# Side-chain swaps in a nanobody against a bacterial EVE domain-containing protein

The target was a bacterial EVE domain-containing protein, or possibly one domain of it.

Target sequence: MVDEGDLILIYQEDQPVAFARIEYIEPDIKKDWHQVTLLLLSLPVQEVTWILRWSYVQGEPYTMGGKPMRLEKVERVIRPQQKEEEDPKGASREKGTGKTGRVIPFKKP

Starting nanobody (VHH): EVQLVESGGGLVQPGRSLTLSCAASGFTFSTSIMGWYRQAPGKQRELVAAIGYLWKDYIDSVRGRFTISRDNAKNSIYLQMNSLRPEDTALYYCARIFGGPDDDDDGAYWGQGTQVTVSS

Modelled complex:
Amino acid sequence: MVDEGDLILIYQEDQPVAFARIEYIEPDIKKDWHQVTLLLLSLPVQEVTWILRWSYVQGEPYTMGGKPMRLEKVERVIRPQQKEEEDPKGASREKGTGKTGRVIPFKKP
Amino acid sequence: EVQLVESGGGLVQPGRSLTLSCAASGFTFSTSIMGWYRQAPGKQRELVAAIGYLWKDYIDSVRGRFTISRDNAKNSIYLQMNSLRPEDTALYYCARIFGGPDDDDDGAYWGQGTQVTVSS
């Protein structure tokens, strides 16, 4: 479940374009829609508010401004605890798998 | 209550300029993504320009000719339209930009628009 505080990867036209943290999810005056405040993790960071259905926040594909969009949660990497009793043997920990195809945001103003 | 009031349209000759204005109220304006849409007769409404906090975007046919801007102190966005062409003739609307399929043709979220007519 995606909620406030979670890190997401934003896809536009099937390409990853930006990471963001969800700051707030608040009801919109239009029923069944939410004002989703995102902190875009660009340089510098940008705060935006998107108006989305809950299902879009959860990763259902949608369109915005005519462009296909999809949000994907970036899961926290959980350190395996089962290996602490043995000395370093080169056993590797699983790292996050979402670092593929970083792309420049669609357009700079 | 969300209110969006467009103004600044008119009849102009090709090559001339117009500035459209939109006054907004009833929602948190400063972090919202706002857009200008247009609808020509017999055509679907289309997004023309969008503005967020630190970014802008435009459809290709108006890029370099139109400039969207915002004034958060006045809760307003503007569209400066230069080098106008007859194909820019349309009813222009401002709106909050929503994600998802456009079942948002509910009139509660659109103003009356402002007519721009480019004719010689």

The modelled site included the target strand from Gln46 to Leu52, the segment from Tyr62 to Lys67, and a loop bearing Asp28, Lys30 and Trp33. Numbering is sequential along each chain and follows no antibody scheme. Swaps always refer to the binder, and the residues it touched belong to the target. All structures and effects were computed predictions, and none was measured.

1. The first variant combined L54N in CDR2 with F98M and G99E in CDR3. The starting design could not be placed reliably on the target, so its contacts were unknown. Predicted affinity fell. The variant's placement was also uncertain, though losing two large hydrophobic side chains may have contributed.

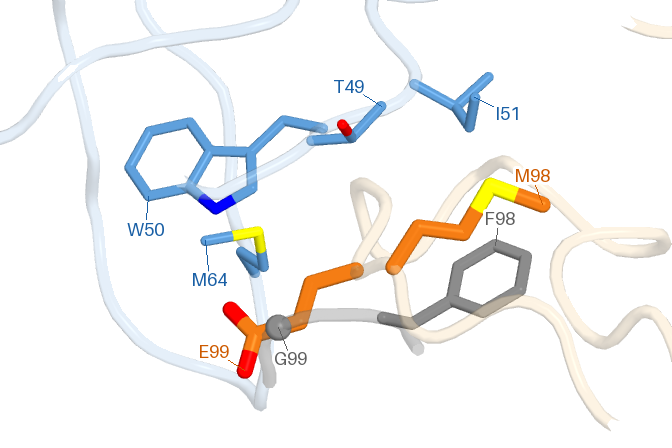
G99E and F98M near target Thr49, Trp50, Ile51 and Met64, with the old binder overlaid on the new pose (old side chains gray, new orange, target blue). Dashes in these pictures mark polar contacts in a single prediction; the description keeps to bonds found in a majority of the models.

2. L54V shortened the leucine of the starting design, while G99K put a long, charged side chain in place of glycine. Predicted affinity dropped, with no dependable structure to explain why.

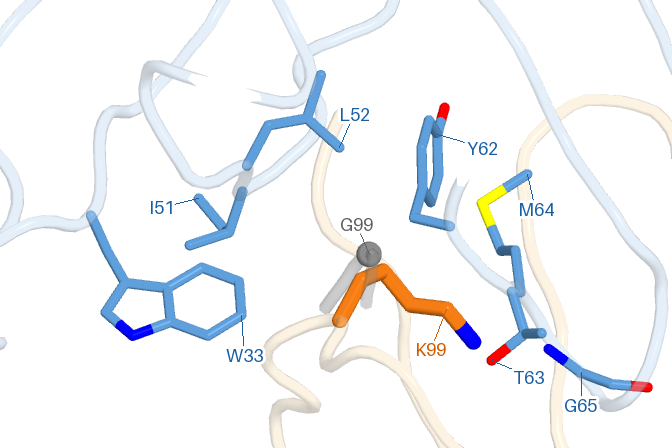
G99K beside target Trp33, Ile51, Tyr62 and Met64.

3. S32L in CDR1 was paired with Y109Q in CDR3, again at positions with unknown contacts. Predicted affinity was essentially unchanged and the pose remained unresolved, leaving the starting design as the current lead.

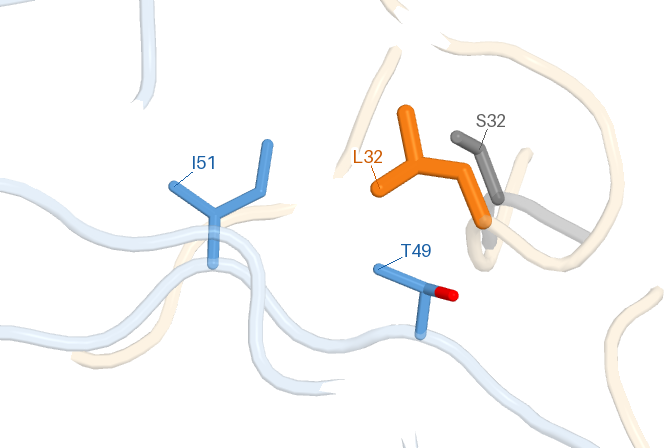
S32L near target Thr49 and Ile51.

4. L54F and G100F added aromatic rings to the starting design, and I97V trimmed a methyl group. The result was a fall in predicted affinity. The added hydrophobic bulk yielded no trustworthy pose, so the cause stayed open.

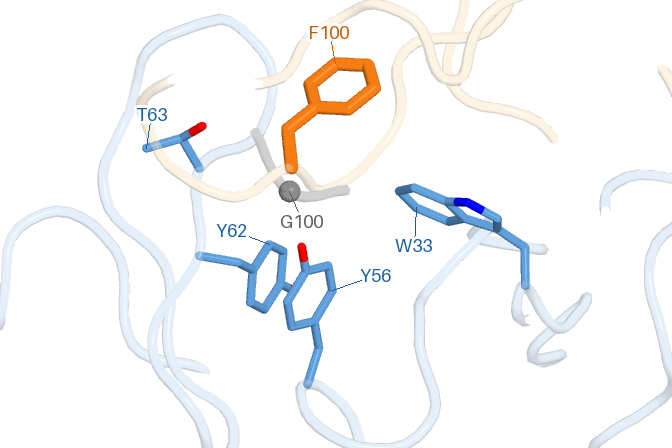
G100F near target Trp33, Tyr56, Tyr62 and Thr63.

5. Y53F removed a hydroxyl and D57N a negative charge, both from CDR2 residues with no known partners. Predicted affinity rose sharply, and this variant became the current lead. In a now credible pose, binder Phe53 lay against target Leu40, Gln46 and Val48, while Asn57 hydrogen-bonded to the Gly65 backbone and touched Lys67. Either swap may have lowered the cost of burying polar groups.

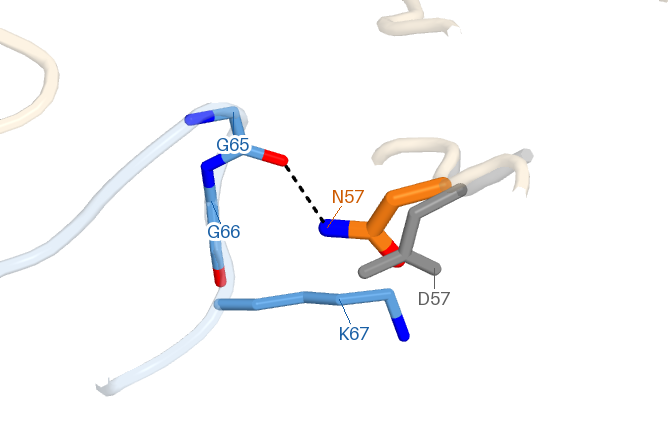
D57N beside target Gly65, Gly66 and Lys67, with the old binder overlaid on the new pose.

6. N57Q lengthened the amide bonded to target Gly65, and F98I replaced a ring resting on Lys30, Trp33 and Ile51. Predicted affinity declined. Gln57 still touched Lys67 but lost the hydrogen bond, and Ile98 no longer reached Lys30. New CDR3 contacts apparently could not offset a poorer fit at one or both positions.

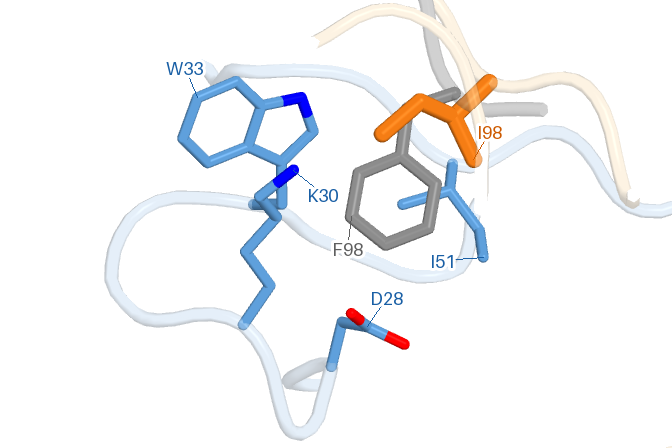
F98I among target Asp28, Lys30, Trp33 and Ile51.

7. I33T altered a CDR1 residue touching target Trp50 and Met64, and G52D a CDR2 glycine without a steady partner. A large rise in predicted affinity made this the current lead. Thr33 kept Met64, while Asp52 lay against Trp50 and hydrogen-bonded to it. Binder Leu54 also gained contact with Leu40 and Trp50, and Trp55 with Gln12. The smaller threonine may have left room for aspartate to accept a bond from the indole NH.

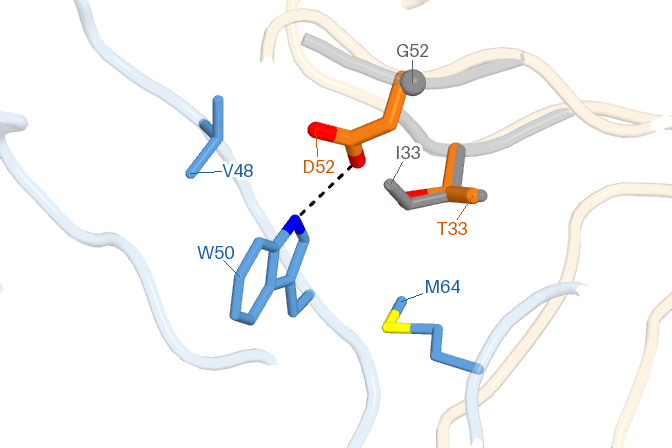
I33T and G52D near target Val48, Trp50 and Met64.

8. T31N changed a CDR1 threonine that touched target Glu47 and Val48 and bonded to Thr49 through both backbone and side chain. F53A removed the ring lying on Leu40 and Gln46. Predicted affinity held roughly level, and the current lead was kept. Both new residues merely grazed the target, suggesting that the old contacts were dispensable or that a new bond from binder Arg96 to the Thr49 backbone compensated.

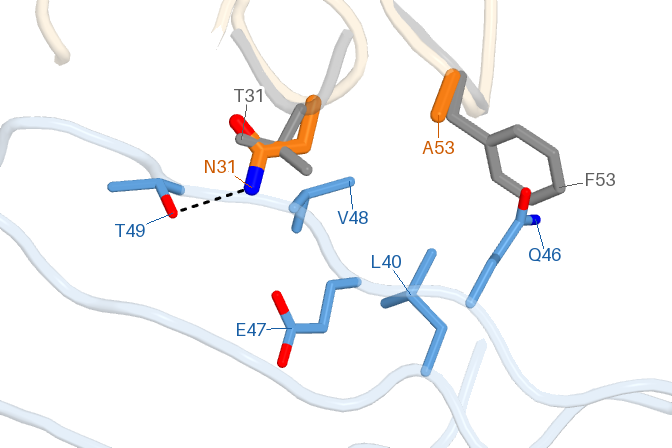
T31N and F53A beside target Leu40 and Gln46 to Thr49.

9. T31S changed the same threonine, while G100P and A108G replaced CDR3 residues whose backbones bonded to target Thr63 and Lys30, respectively. Predicted affinity fell steeply. Ser31 preserved the threonine's contacts, which pointed toward CDR3 as the cause. Pro100, lacking a backbone NH, touched Tyr56, Tyr62 and Thr63 without the former hydrogen bonds. Gly108 released Lys30, and binder Tyr109 lost its bond to Asp28.

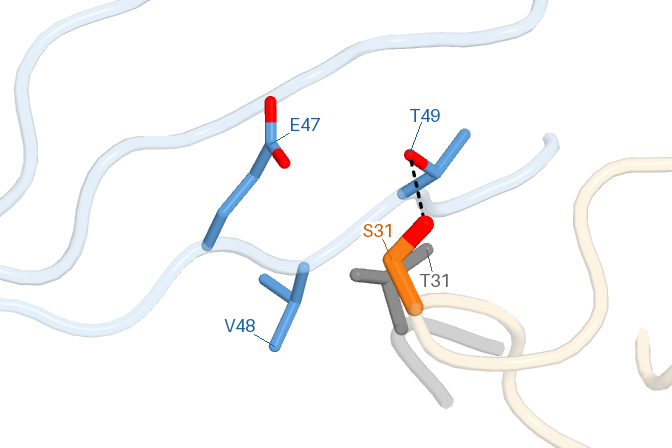
T31S beside target Glu47, Val48 and Thr49.

10. T31F replaced the partner of target Thr49, W55L removed an indole spanning Gln12, Met64, Gly65 and Lys67, and G107F enlarged a residue skimming Trp33. Predicted affinity went down. Phe31 touched Gln46 and Val48 but made no bond to Thr49, Leu55 only brushed Gln12 and Lys67, and Phe107 found no stable partner. Reduced coverage at position 55 and the loss of binder Asp52's bond to Trp50 were plausible causes.

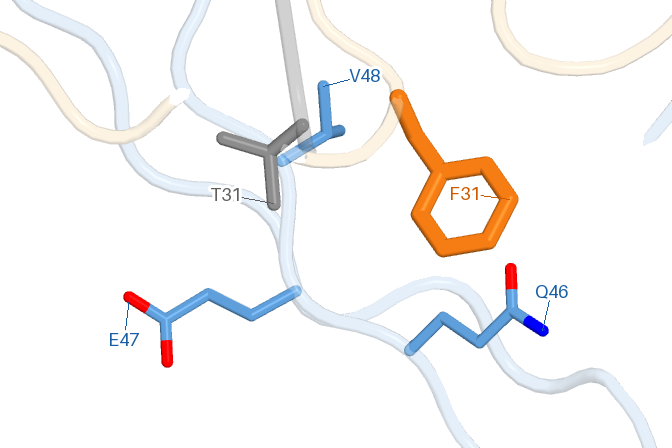
T31F near target Gln46, Glu47 and Val48, with the old binder overlaid on the new pose.

11. S32R changed a residue lightly touching target Thr49, while G99S and A108S changed residues bonded through their backbones to Ile51 and Lys30. The fall in predicted affinity was large. Arg32 gained a bond to Gln35, and Ser99 added a bond to Ile51 and contacts with Tyr56, Tyr62 and Met64. However, Ser108 disengaged, binder Asp104 lost its salt bridge to Arg53, and Tyr109 its bond to Asp28, suggesting a displaced CDR3.

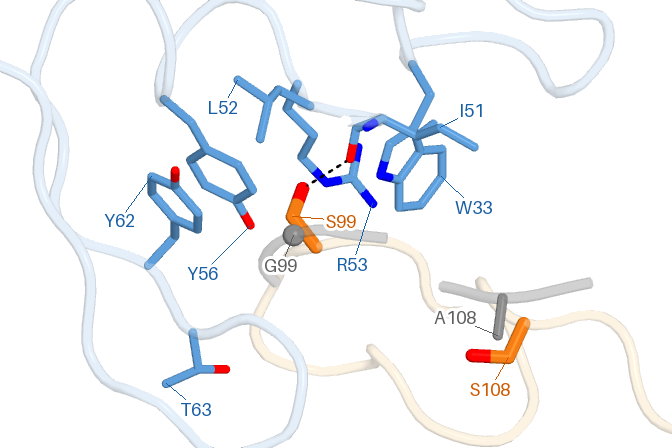
G99S and A108S with target Trp33, Ile51, Arg53, Tyr56 and Tyr62.

12. T31Y and G99Y put tyrosines at the positions paired with the backbones of target Thr49 and Ile51. Predicted affinity dropped sharply, and the binder could no longer be placed reliably. A ring at position 99 may have obstructed the close approach of the backbones.

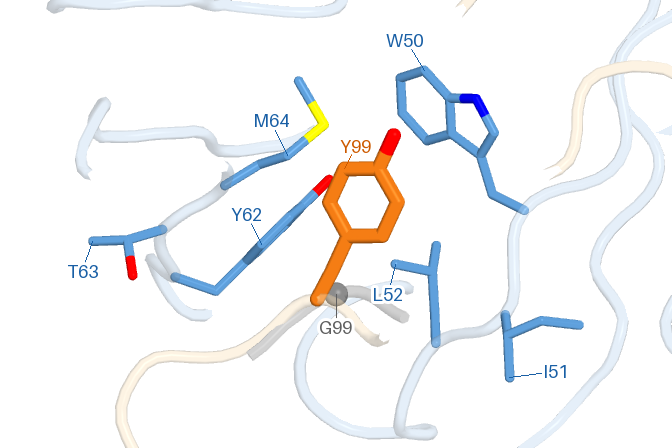
G99Y near target Trp50, Ile51, Tyr62 and Met64.

13. G99V added a branched side chain opposite target Ile51. D105E and D106E lengthened two aspartates, the first grazing Lys30 and the second bonded to it through the backbone. Predicted affinity fell far below that of the current lead. No reliable pose emerged, so crowding at position 99 remained a conjecture.

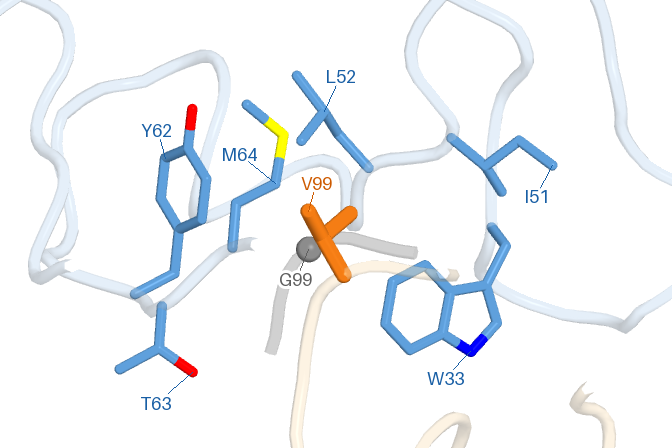
G99V near target Trp33, Ile51, Tyr62 and Met64.

14. F53V shrank the residue on target Leu40 and Gln46, while K56I and G107S changed residues in marginal contact with Lys67 and Trp33. Predicted affinity rose, and all three swaps passed into the current lead. Val53 met Gln46 and Val48, Ser107 settled against Trp33, and Ile56 still scarcely reached Lys67. Better packing or less charge repulsion near Lys67 may have outweighed the loss of binder Asp104's salt bridge.

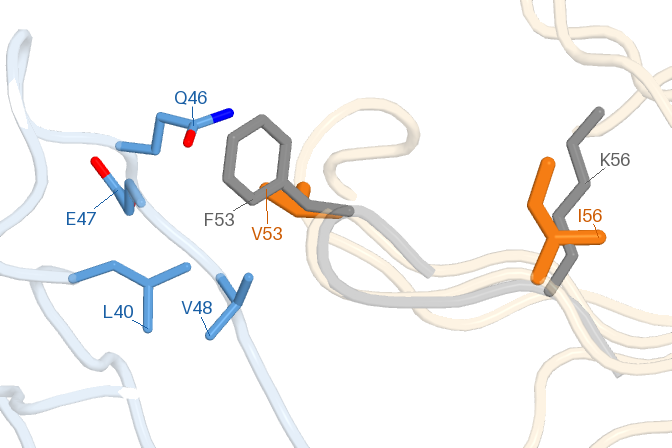
F53V and K56I with target Leu40, Gln46, Glu47 and Val48.

15. L54I reshaped the side chain covering target Ala18, Leu40 and Trp50, and Y109Q removed a tyrosine that bonded to Asp28 and lay against Lys30. Predicted affinity decreased. Ile54 retained only Leu40, and Gln109 had no lasting contact. Shape seemed to matter more than the new salt bridges from binder Arg96 and Asp106 to Asp28 and Lys30.

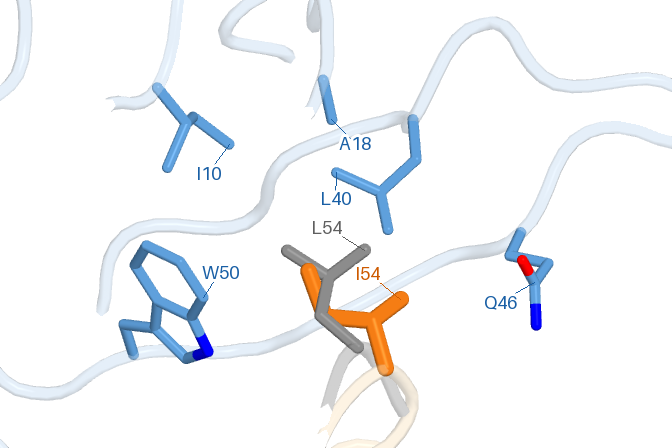
L54I among target Ile10, Ala18, Leu40 and Trp50.

16. W55F reduced the ring touching target Gln12, Met64 and Lys67, I56T altered a peripheral neighbor of Lys67, and G100P replaced the glycine bonded to Thr63. Together they lowered predicted affinity. Phe55 missed Gln12, and Pro100 again traded backbone bonding for packing. Either loss could have been responsible.

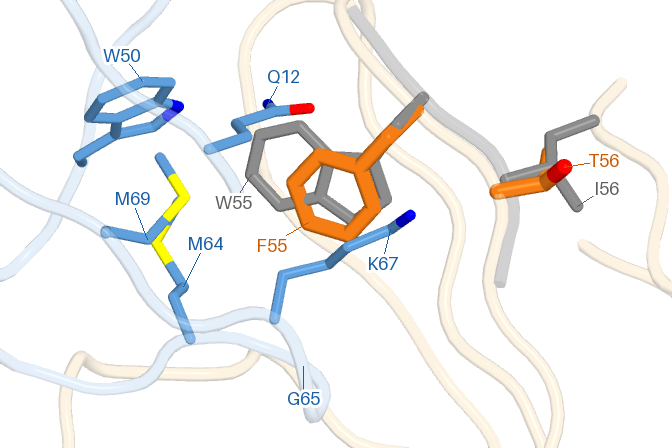
W55F and I56T near target Gln12, Met64 and Lys67.

17. W55P removed the same indole, and D106S changed a residue whose backbone bonded to target Lys30. Predicted affinity fell markedly. Pro55 kept only Gln12, Ser106 lost its hold, and binder Thr33 and Ala50 parted from Met64 and Gly65. Proline probably sacrificed surface and also distorted CDR2.

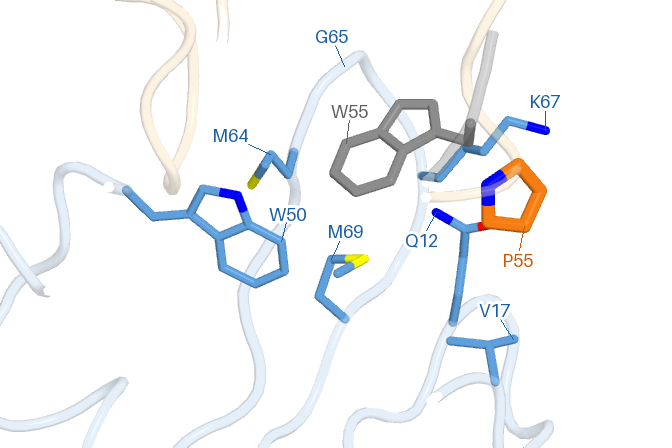
W55P near target Gln12, Trp50, Met64 and Lys67.

Variant 14 was the best overall, with predicted affinity far above that of the start. It carried I33T, G52D, Y53V, K56I, D57N and G107S.

Final sequence: EVQLVESGGGLVQPGRSLTLSCAASGFTFSTSTMGWYRQAPGKQRELVAAIDVLWINYIDSVRGRFTISRDNAKNSIYLQMNSLRPEDTALYYCARIFGGPDDDDDSAYWGQGTQVTVSS

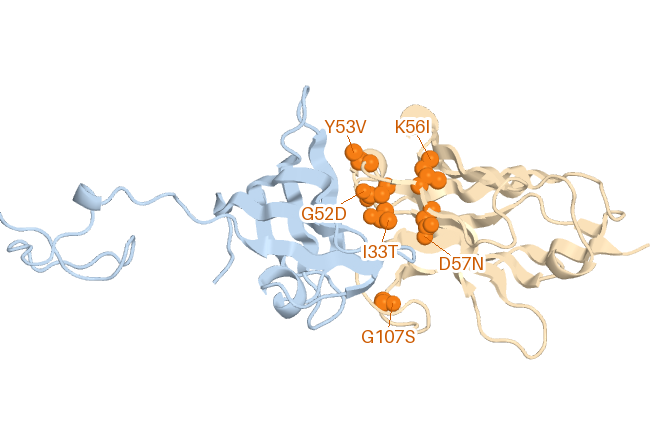
The final complex, with the target pale blue, the binder pale orange and side chains differing from the start as orange spheres.

The predictions favored a CDR2 that combined hydrophobic coverage with short polar side chains. Leu54 covered target Ala18, Leu40 and Trp50, and Trp55 spanned Gln12, Met64 and Lys67. Asp52, introduced alongside binder Thr33, bonded to Trp50, and Asn57 to the Gly65 backbone. Binder position 53 accepted nonpolar residues of several sizes.

In CDR3, they favored glycines at 99 and 100, paired with the backbones of target Ile51 and Thr63, and the aromatic Phe98 and Tyr109, with a small Ser107, against the loop from Asp28 to Trp33. They argued against replacing either glycine, shrinking Trp55, reshaping Leu54 or placing a ring at binder position 31. Because swaps were always made in groups, these preferences remained inferences, best supported where several variants agreed.